Side-chain substitutions in a nanobody against a Yersinia transcriptional regulator

The starting design is a 125-residue nanobody (VHH) that sits against a mostly helical surface of its target, a helix-turn-helix transcriptional regulator from Yersinia. All structures and effects described here are a structural model's predictions, and none has been verified by measurement.

Starting binder: EVQLVESGGGLVQPGGSLRLSCAASGVTTDYYAIGWFRQAPGKGREFVATHNRIGIIGRTNYADSVKGRFTISRDNAGNSVYLQMNSLRAEDTAVYYCLFLEINVENVRVSYKYWGQGTQVTVSS

Target: MKRQFKEKTVLSAFPEIREWISNKIENGNRVVTSDVVSISGYSRSYFLREFDYHHQISVSKYIKRERLYHALNKVLELKNSNTTLKEISITLGFPSQSSFSRAFKSYFGVSPSKYVLINALMDY

Predicted complex (target, then binder):
């Protein structure tokens, strides 16, 4: 029997799906579009179309954006720890340090290193 | 030029609440910090809370001594920042100063640093 008005719609599932994506990224797990489609329980073409329509961003771009937002606190550790930019890039699922730095700068307007230095000027 | 107007200080009993306001005018950048510092008699000026803006990034920070009791918030329509102070203690007694700090992103340097005139908060029985 196909779904009826009493069952979840794709719109009602989106908060849970967004939380699932965030938790996977926070735990250092790789997340790709096919994983998100799989957990949604909808067909690929339907889910991708509805996600883009309701969020005004593709699932793949959404995942990339979430990785960059999760990076904000991690890069602040560069000044006070043995953590390297390379290690952070790998943990967040970027293919290389340079690809991470370019994506970060492209999205936020400053490189990860500048972000750390600017925050240090604001930190008391 | 940035101007800061502080308000909301006063006398309150231990366990009480106050809300401080800092209205900032003349802000023309997305690269700044705005927040609160305090100075008790005989002590140096101490960090309380700040809201940092780095382009589209917003970040709040609190001193350990006020976490869970104080909340900084911002009015996005205006350039006002608020400090909600709950569960006040005698050691919170101080002059509270609003700070606005502007960053030149290109050279990663402080462009301008402005202090308000301060507002007295007194926590006493």
């Amino acid at each position: 029997m196909k779904r009826q008005f009493k069952e979840k719609t794709v719109l009602s599932a989106f908060p849970e799906i967004r939380e699932w994506i965030s938790n996977k990224i926070e735990n250092g797990n790789r997340v790709v579009t096919s994983d998100v489609v799989s957990i949604s329980g909808y067909s690929r073409s339907y889910f991708l179309r509805e996600f883009d329509y309701h969020h005004q961003i593709s699932v793949s771009k959404y995942i990339k954006r979430e990785r960059l937002y999760h990076a904000l606190n991690k890069v602040l550790e560069l000044k006070n720890s043995n953590t390297t930019l390379k290690e952070i890039s790998i943990t967040l699922g970027f293919p290389s340090q340079s690809s991470f730095s370019r994506a970060f700068k492209s999205y936020f307007g400053v490189s990860p290193s500048k972000y750390v230095l600017i925050n240090a000027l604001m930190d008391y | 030029e940035v101007q800061l107007v502080e308000s909301g200080g006063g006398l309150v009993q231990p366990g009480g609440s106050l809300r401080l306001s800092c209205a900032a005018s003349g802000v023309t950048t997305d690269y700044y910090a705005i927040g609160w510092f305090r100075q008790a008699p005989g002590k140096g000026r101490e960090f309380v809370a700040t809201h940092n803006r780095i382009g589209i990034i917003g970040r709040t920070n609190y001193a350990d001594s006020v976490k869970g009791r104080f909340t900084i918030s911002r009015d996005n329509a205006g350039n006002s920042v608020y400090l909600q102070m709950n569960s006040l203690r005698a050691e919170d007694t101080a002059v509270y100063y609003c700070l606005f700090l502007e960053i030149n992103v290109e050279n990663v340097r402080v462009s301008y640093k402005y202090w308000g005139q301060g507002t007295q908060v007194t926590v006493s029985s």

Numbering runs sequentially along each chain, with no antibody scheme. Target residues are always marked as such, and the rest are the binder's.

In CDR2, Ile54 lies against target Tyr115, Ile118 and Met122, Ile56 against target Tyr107 and Phe108, and Ile57 against target Leu72, Phe108 and Tyr115. Arg59 touches target Leu76 and hydrogen-bonds to target Asn119. CDR3 follows the target helix from Lys114 to Met122, using Ile103, Val105 and Val108. Ala33 and Asn52 also meet target Met122, while Phe37, Phe47 and Leu99 gather around the target's last residue, Tyr124.

Each candidate is made from, and compared with, the best design so far, called the parent.

1. Does the A33S+I57Y variant weaken or strengthen the binder's association with the target? Result: It is predicted to do neither, so the parent stays. Ser33, in CDR1, keeps alanine's contact with target Met122 and adds packing and a hydrogen bond with target Tyr124. Tyr57 still meets target Leu72 and Phe108 but loses target Tyr115. Nearby, Ile56 leaves target Phe108 and Arg59 leaves target Leu76. Gains at one site may offset losses at the other.

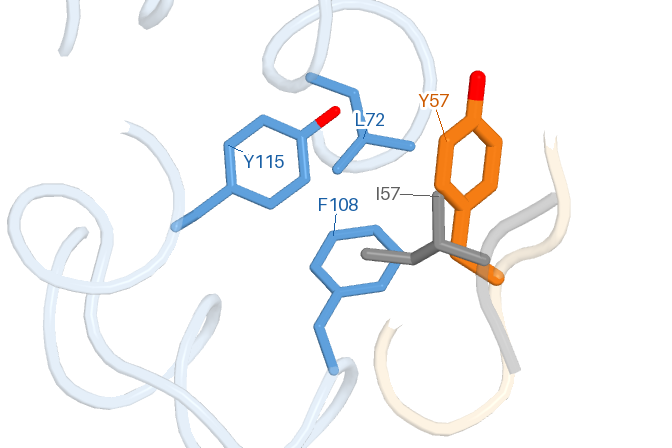
I57Y with target Leu72, Phe108 and Tyr115, showing the old side chain in gray, the new one in orange and target residues in blue. Throughout, dashed lines are the polar contacts of just the one model drawn; a bond that most other predictions lack is treated as absent in the text.

2. Does I54L+I103N compromise recognition of the target? Result: Yes, predicted recognition suffers badly, and the pair is dropped. The candidate has no reliable pose from which to read contacts. In the parent, both isoleucines cover target Ile118 and Met122. Leucine branches differently and asparagine is polar, so either could spoil the fit to this hydrophobic patch.

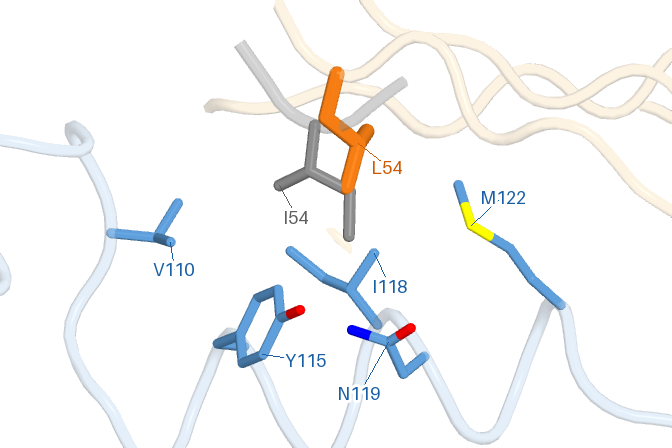
I54L laid onto the parent's pose, with target Val110, Tyr115, Ile118, Asn119 and Met122.

3. Is binding to the target preserved in the L99F variant? Result: Predicted binding is preserved and improved, and this candidate becomes the parent. Position 99, in CDR3, rests against target Tyr124 both before and after. With the partner unchanged, the likely explanation is fit: a flat aromatic ring offers the tyrosine a broader surface than leucine does.

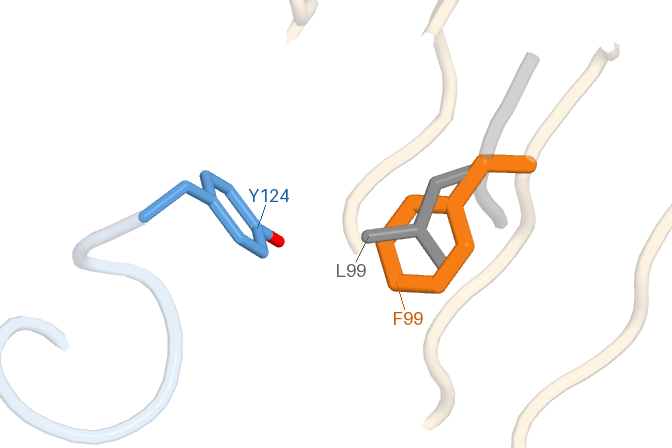
L99F with target Tyr124.

4. Does A33S+G58Y reduce the binder's affinity for the target? Result: No, predicted affinity increases, and both substitutions join Phe99 in the new parent. Ser33 again keeps target Met122 while gaining packing and a hydrogen bond with target Tyr124. Position 58, in CDR2, makes no lasting target contact as glycine or tyrosine. Serine offers the more visible explanation, but Tyr58 could influence the loop's shape, and neither is tested alone.

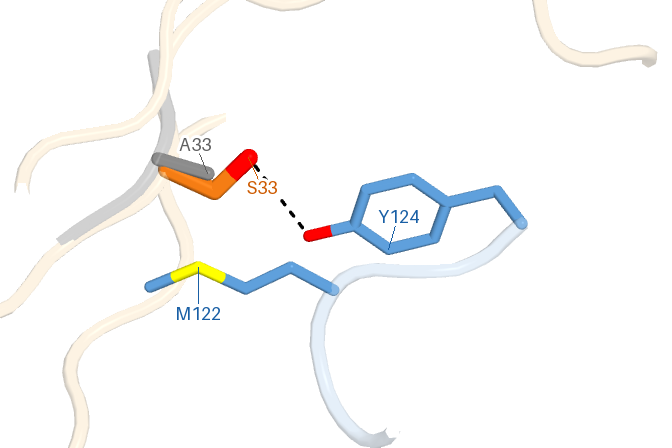
A33S with target Met122 and Tyr124.

5. Does I54M+V110T weaken or strengthen the association? Result: It weakens the modelled association and is not kept. Met54 retains isoleucine's partners and adds target Asn119, while position 110, in CDR3, loses its faint touch on target Leu121. Contacts shift elsewhere too: Tyr31 gains target Ile118 and a hydrogen bond to the target Phe108 backbone, Leu101 trades target Tyr124 for Leu121, Ile57 loses target Tyr115, and Val108 loses target Leu117. This suggests a less favorable seating, which either substitution could cause.

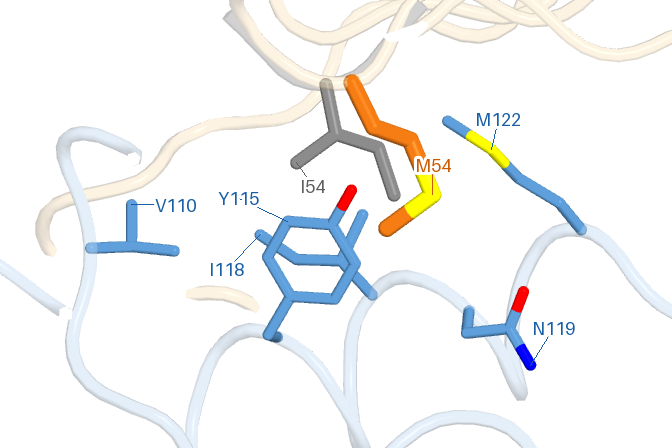
I54M with target Val110, Tyr115, Ile118, Asn119 and Met122.

6. Does F99W compromise recognition of the target? Result: No, computed recognition is essentially unaffected, and Phe99 stays. Tryptophan keeps the packing against target Tyr124 and adds a hydrogen bond to it. The site seems to accept either aromatic side chain, with no net benefit from the extra bond.

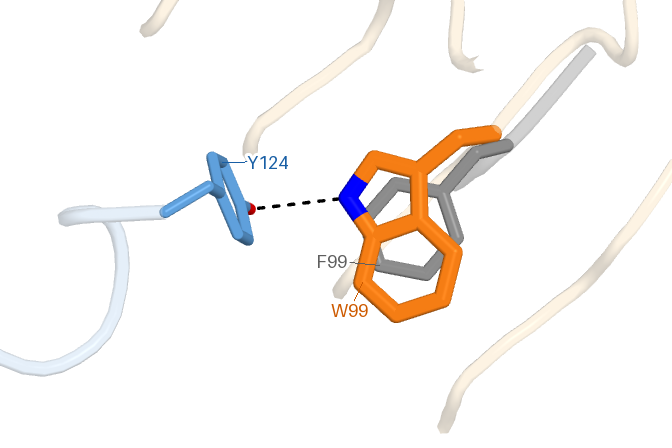
F99W with target Tyr124.

7. Is binding preserved in the I54S+I57E variant? Result: No, predicted binding falls sharply, and the parent stands. No dependable pose emerges. The original isoleucines together cover target Leu72, Phe108, Tyr115, Ile118 and Met122. Serine would leave part of that surface bare, and glutamate would bring a charge among nonpolar groups. Both are plausible costs, though their shares are unknown.

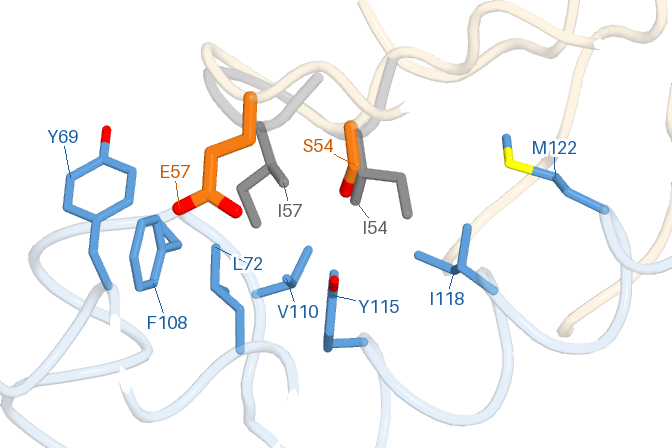
I54S+I57E laid onto the parent's pose, with target Tyr69, Leu72, Phe108, Val110, Tyr115, Ile118 and Met122.

8. Does S33T+I56Y reduce affinity for the target? Result: Yes, modelled affinity decreases, so neither is carried forward. Thr33 keeps the hydrogen bond and packing with target Tyr124 but loses target Met122. Tyr56 exchanges target Tyr107 for Gly109 and adds a backbone-to-backbone hydrogen bond with target Phe108. Tyr31 and Ile54 also gain contacts. The larger side chains may shift the loops in a way these additions cannot repay.

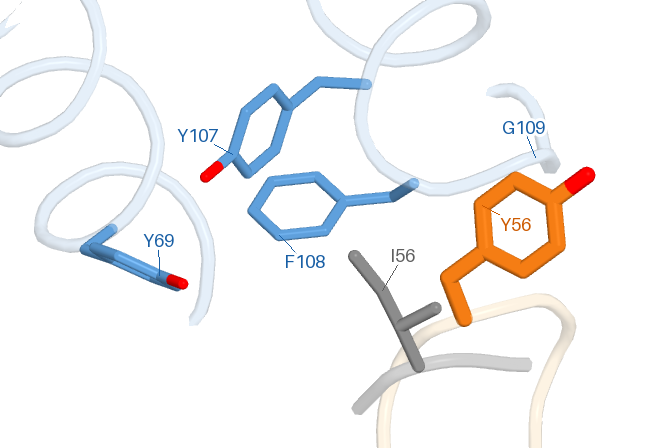
I56Y with target Tyr69, Tyr107, Phe108 and Gly109.

9. Does R59K weaken or strengthen the association? Result: Neither, by prediction, and Arg59 is retained. In the current parent, this arginine hydrogen-bonds to target Asn73. Lysine instead lies against target Leu76, and Tyr31 loses contact with target Val110. Both side chains are long and positively charged, and that particular hydrogen bond appears dispensable.

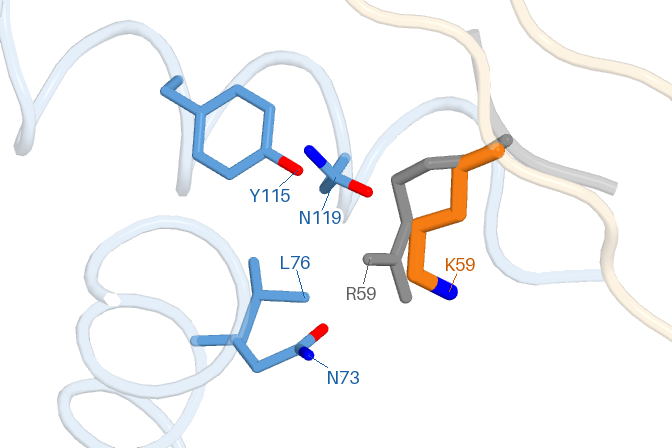
R59K with target Asn73, Leu76, Tyr115 and Asn119.

10. Does I103L+E106D compromise recognition of the target? Result: No, recognition is expected to stay about level, and the parent is unchanged. In CDR3, Ile103 meets target Ile118 and Leu121, whereas Leu103 meets target Leu121 and Met122. Position 106 only grazes target Lys114 with either acid, and Tyr31 loses target Val110. Trading one hydrophobic neighbor for another on this helix seems to cost little.

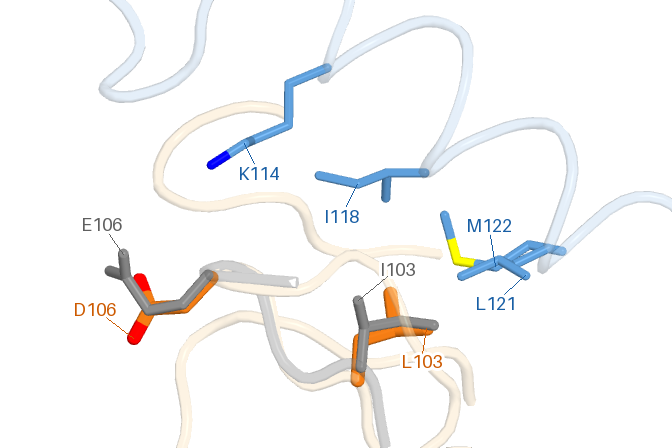
I103L+E106D with target Lys114, Ile118, Leu121 and Met122.

11. Is binding preserved in the S33W+F99K variant? Result: No, computed binding is greatly reduced, and the pair is discarded. Trp33 still touches target Met122 and Tyr124 but lacks serine's hydrogen bond. Lys99 hardly reaches target Tyr124, Thr50 loses it, and Tyr31 loses target Val110. Bulk at position 33 and a charge in place of the ring at 99 could each disrupt the pocket around the tyrosine.

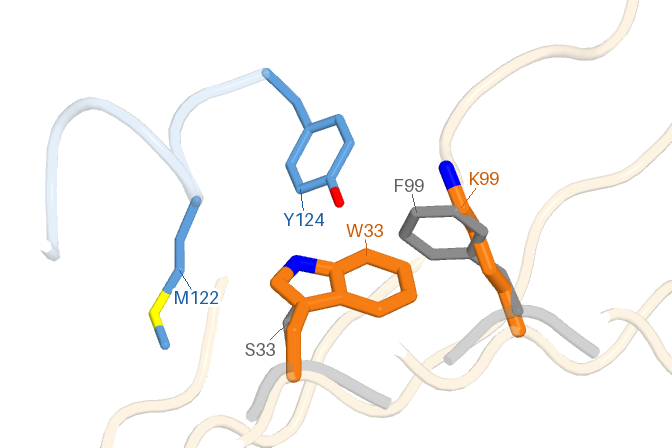
S33W+F99K with target Met122 and Tyr124.

12. Does F99S+V110N reduce affinity for the target? Result: Yes, predicted affinity drops steeply, and the parent remains. The candidate cannot be placed on the target with confidence. Serine removes the ring that lay against target Tyr124, while asparagine replaces a valine that only brushed target Leu121. The lost ring is the likelier cause, but a structural role for the binder's Val110 cannot be excluded.

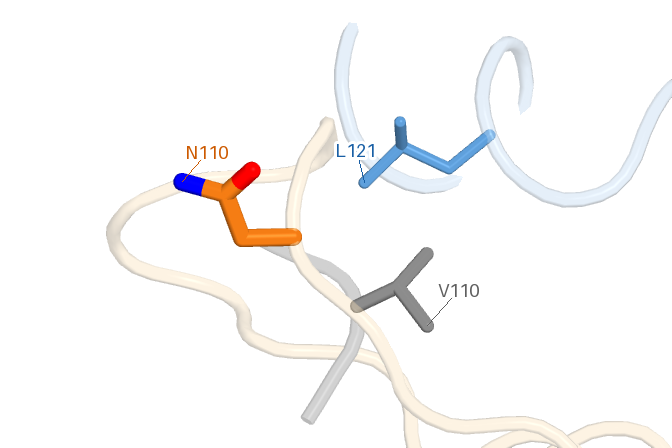
V110N laid onto the parent's pose, with target Leu121.

13. Does S33W+R53L weaken or strengthen the association? Result: It greatly weakens the predicted association and is set aside. Trp33 touches only target Met122, and Phe99 also loses target Tyr124. Position 53, in CDR2, gives up a marginal contact with target Met122, and Tyr31 loses target Val110. Val105 and Val108 gain packing on the target helix, apparently too little to compensate. Both Trp33 candidates fare poorly, suggesting crowding, although each carries a second substitution.

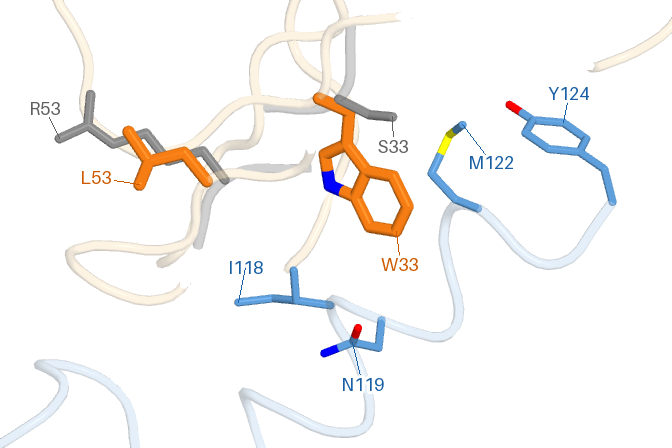
S33W+R53L with target Ile118, Asn119, Met122 and Tyr124.

14. Does N52W compromise recognition of the target? Result: Yes, modelled recognition is compromised, so Asn52 stays. Either side chain at this CDR2 position meets target Met122. With tryptophan, however, Ser33 loses both its hydrogen bond and its packing with target Tyr124, and Tyr31 loses target Val110. The large ring probably disturbs the neighboring pocket, outweighing a new salt bridge between Glu106 and target Lys114.

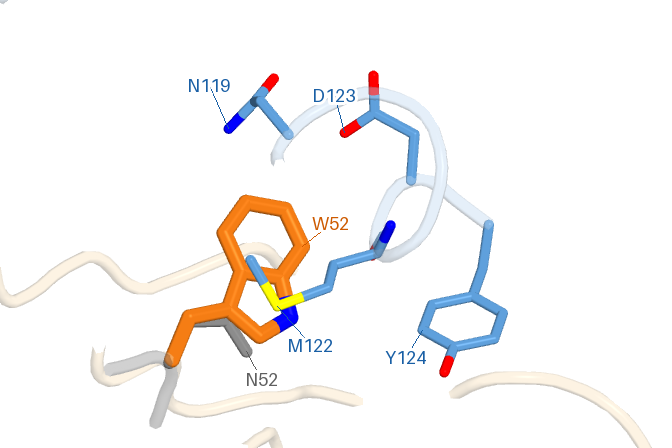
N52W with target Asn119, Met122, Asp123 and Tyr124.

15. Is binding preserved in the T50S variant? Result: Yes, predicted binding is essentially preserved, and the parent is kept. Thr50, in CDR2, rests against target Tyr124, while serine, a methyl group smaller, only skims it. Tyr31 again loses target Val110. Neither contact appears to contribute much.

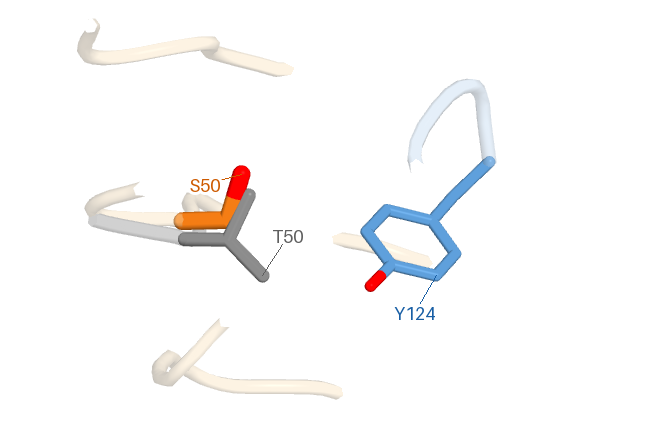
T50S with target Tyr124.

The best design overall is candidate 4, carrying A33S+G58Y+L99F. It is predicted to bind far better than the starting design, with moderate confidence in the modelled interface.

Final binder: EVQLVESGGGLVQPGGSLRLSCAASGVTTDYYSIGWFRQAPGKGREFVATHNRIGIIYRTNYADSVKGRFTISRDNAGNSVYLQMNSLRAEDTAVYYCFFLEINVENVRVSYKYWGQGTQVTVSS

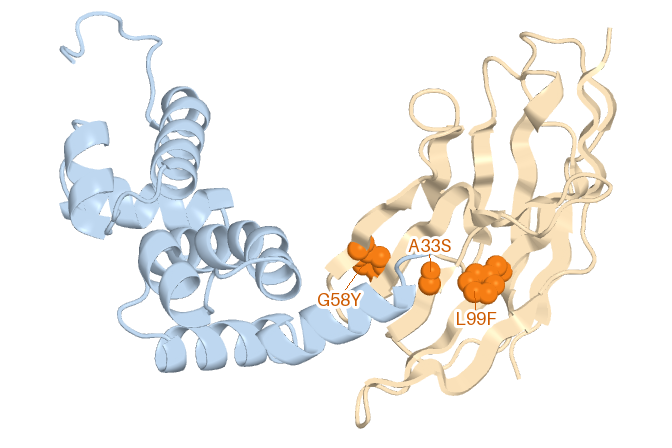
The whole final complex, with the target in pale blue, the binder in pale orange and the side chains that differ from the start as orange spheres.

The predictions favor a binder that encloses target Tyr124. That calls for an aromatic side chain at position 99, phenylalanine or tryptophan, alongside framework Phe37 and Phe47 and CDR3 Leu101. Position 33 appears best served by a small hydrogen-bonding residue such as serine, whose benefit is seen only together with Tyr58 and Phe99.

They also favor hydrophobic cover for the target surface around Leu72, Phe108, Tyr115, Ile118, Leu121 and Met122. Ile54, Ile56 and Ile57 supply it from CDR2, and Ile103 and Val108 from CDR3, with Val105 bonding through the backbone to target Lys114. Every candidate that replaces Ile54 does worse, though always with a second substitution. There is some latitude for serine at 50, lysine at 59, and leucine at 103 paired with aspartate at 106.

The predictions argue against tryptophan at 52 and, on evidence from paired substitutions, against bulk at 33 and small polar or charged side chains at 54, 57, 99 and 103. An added hydrogen bond or salt bridge is no assurance of better predicted binding, especially if it comes at the expense of the fit around target Tyr124.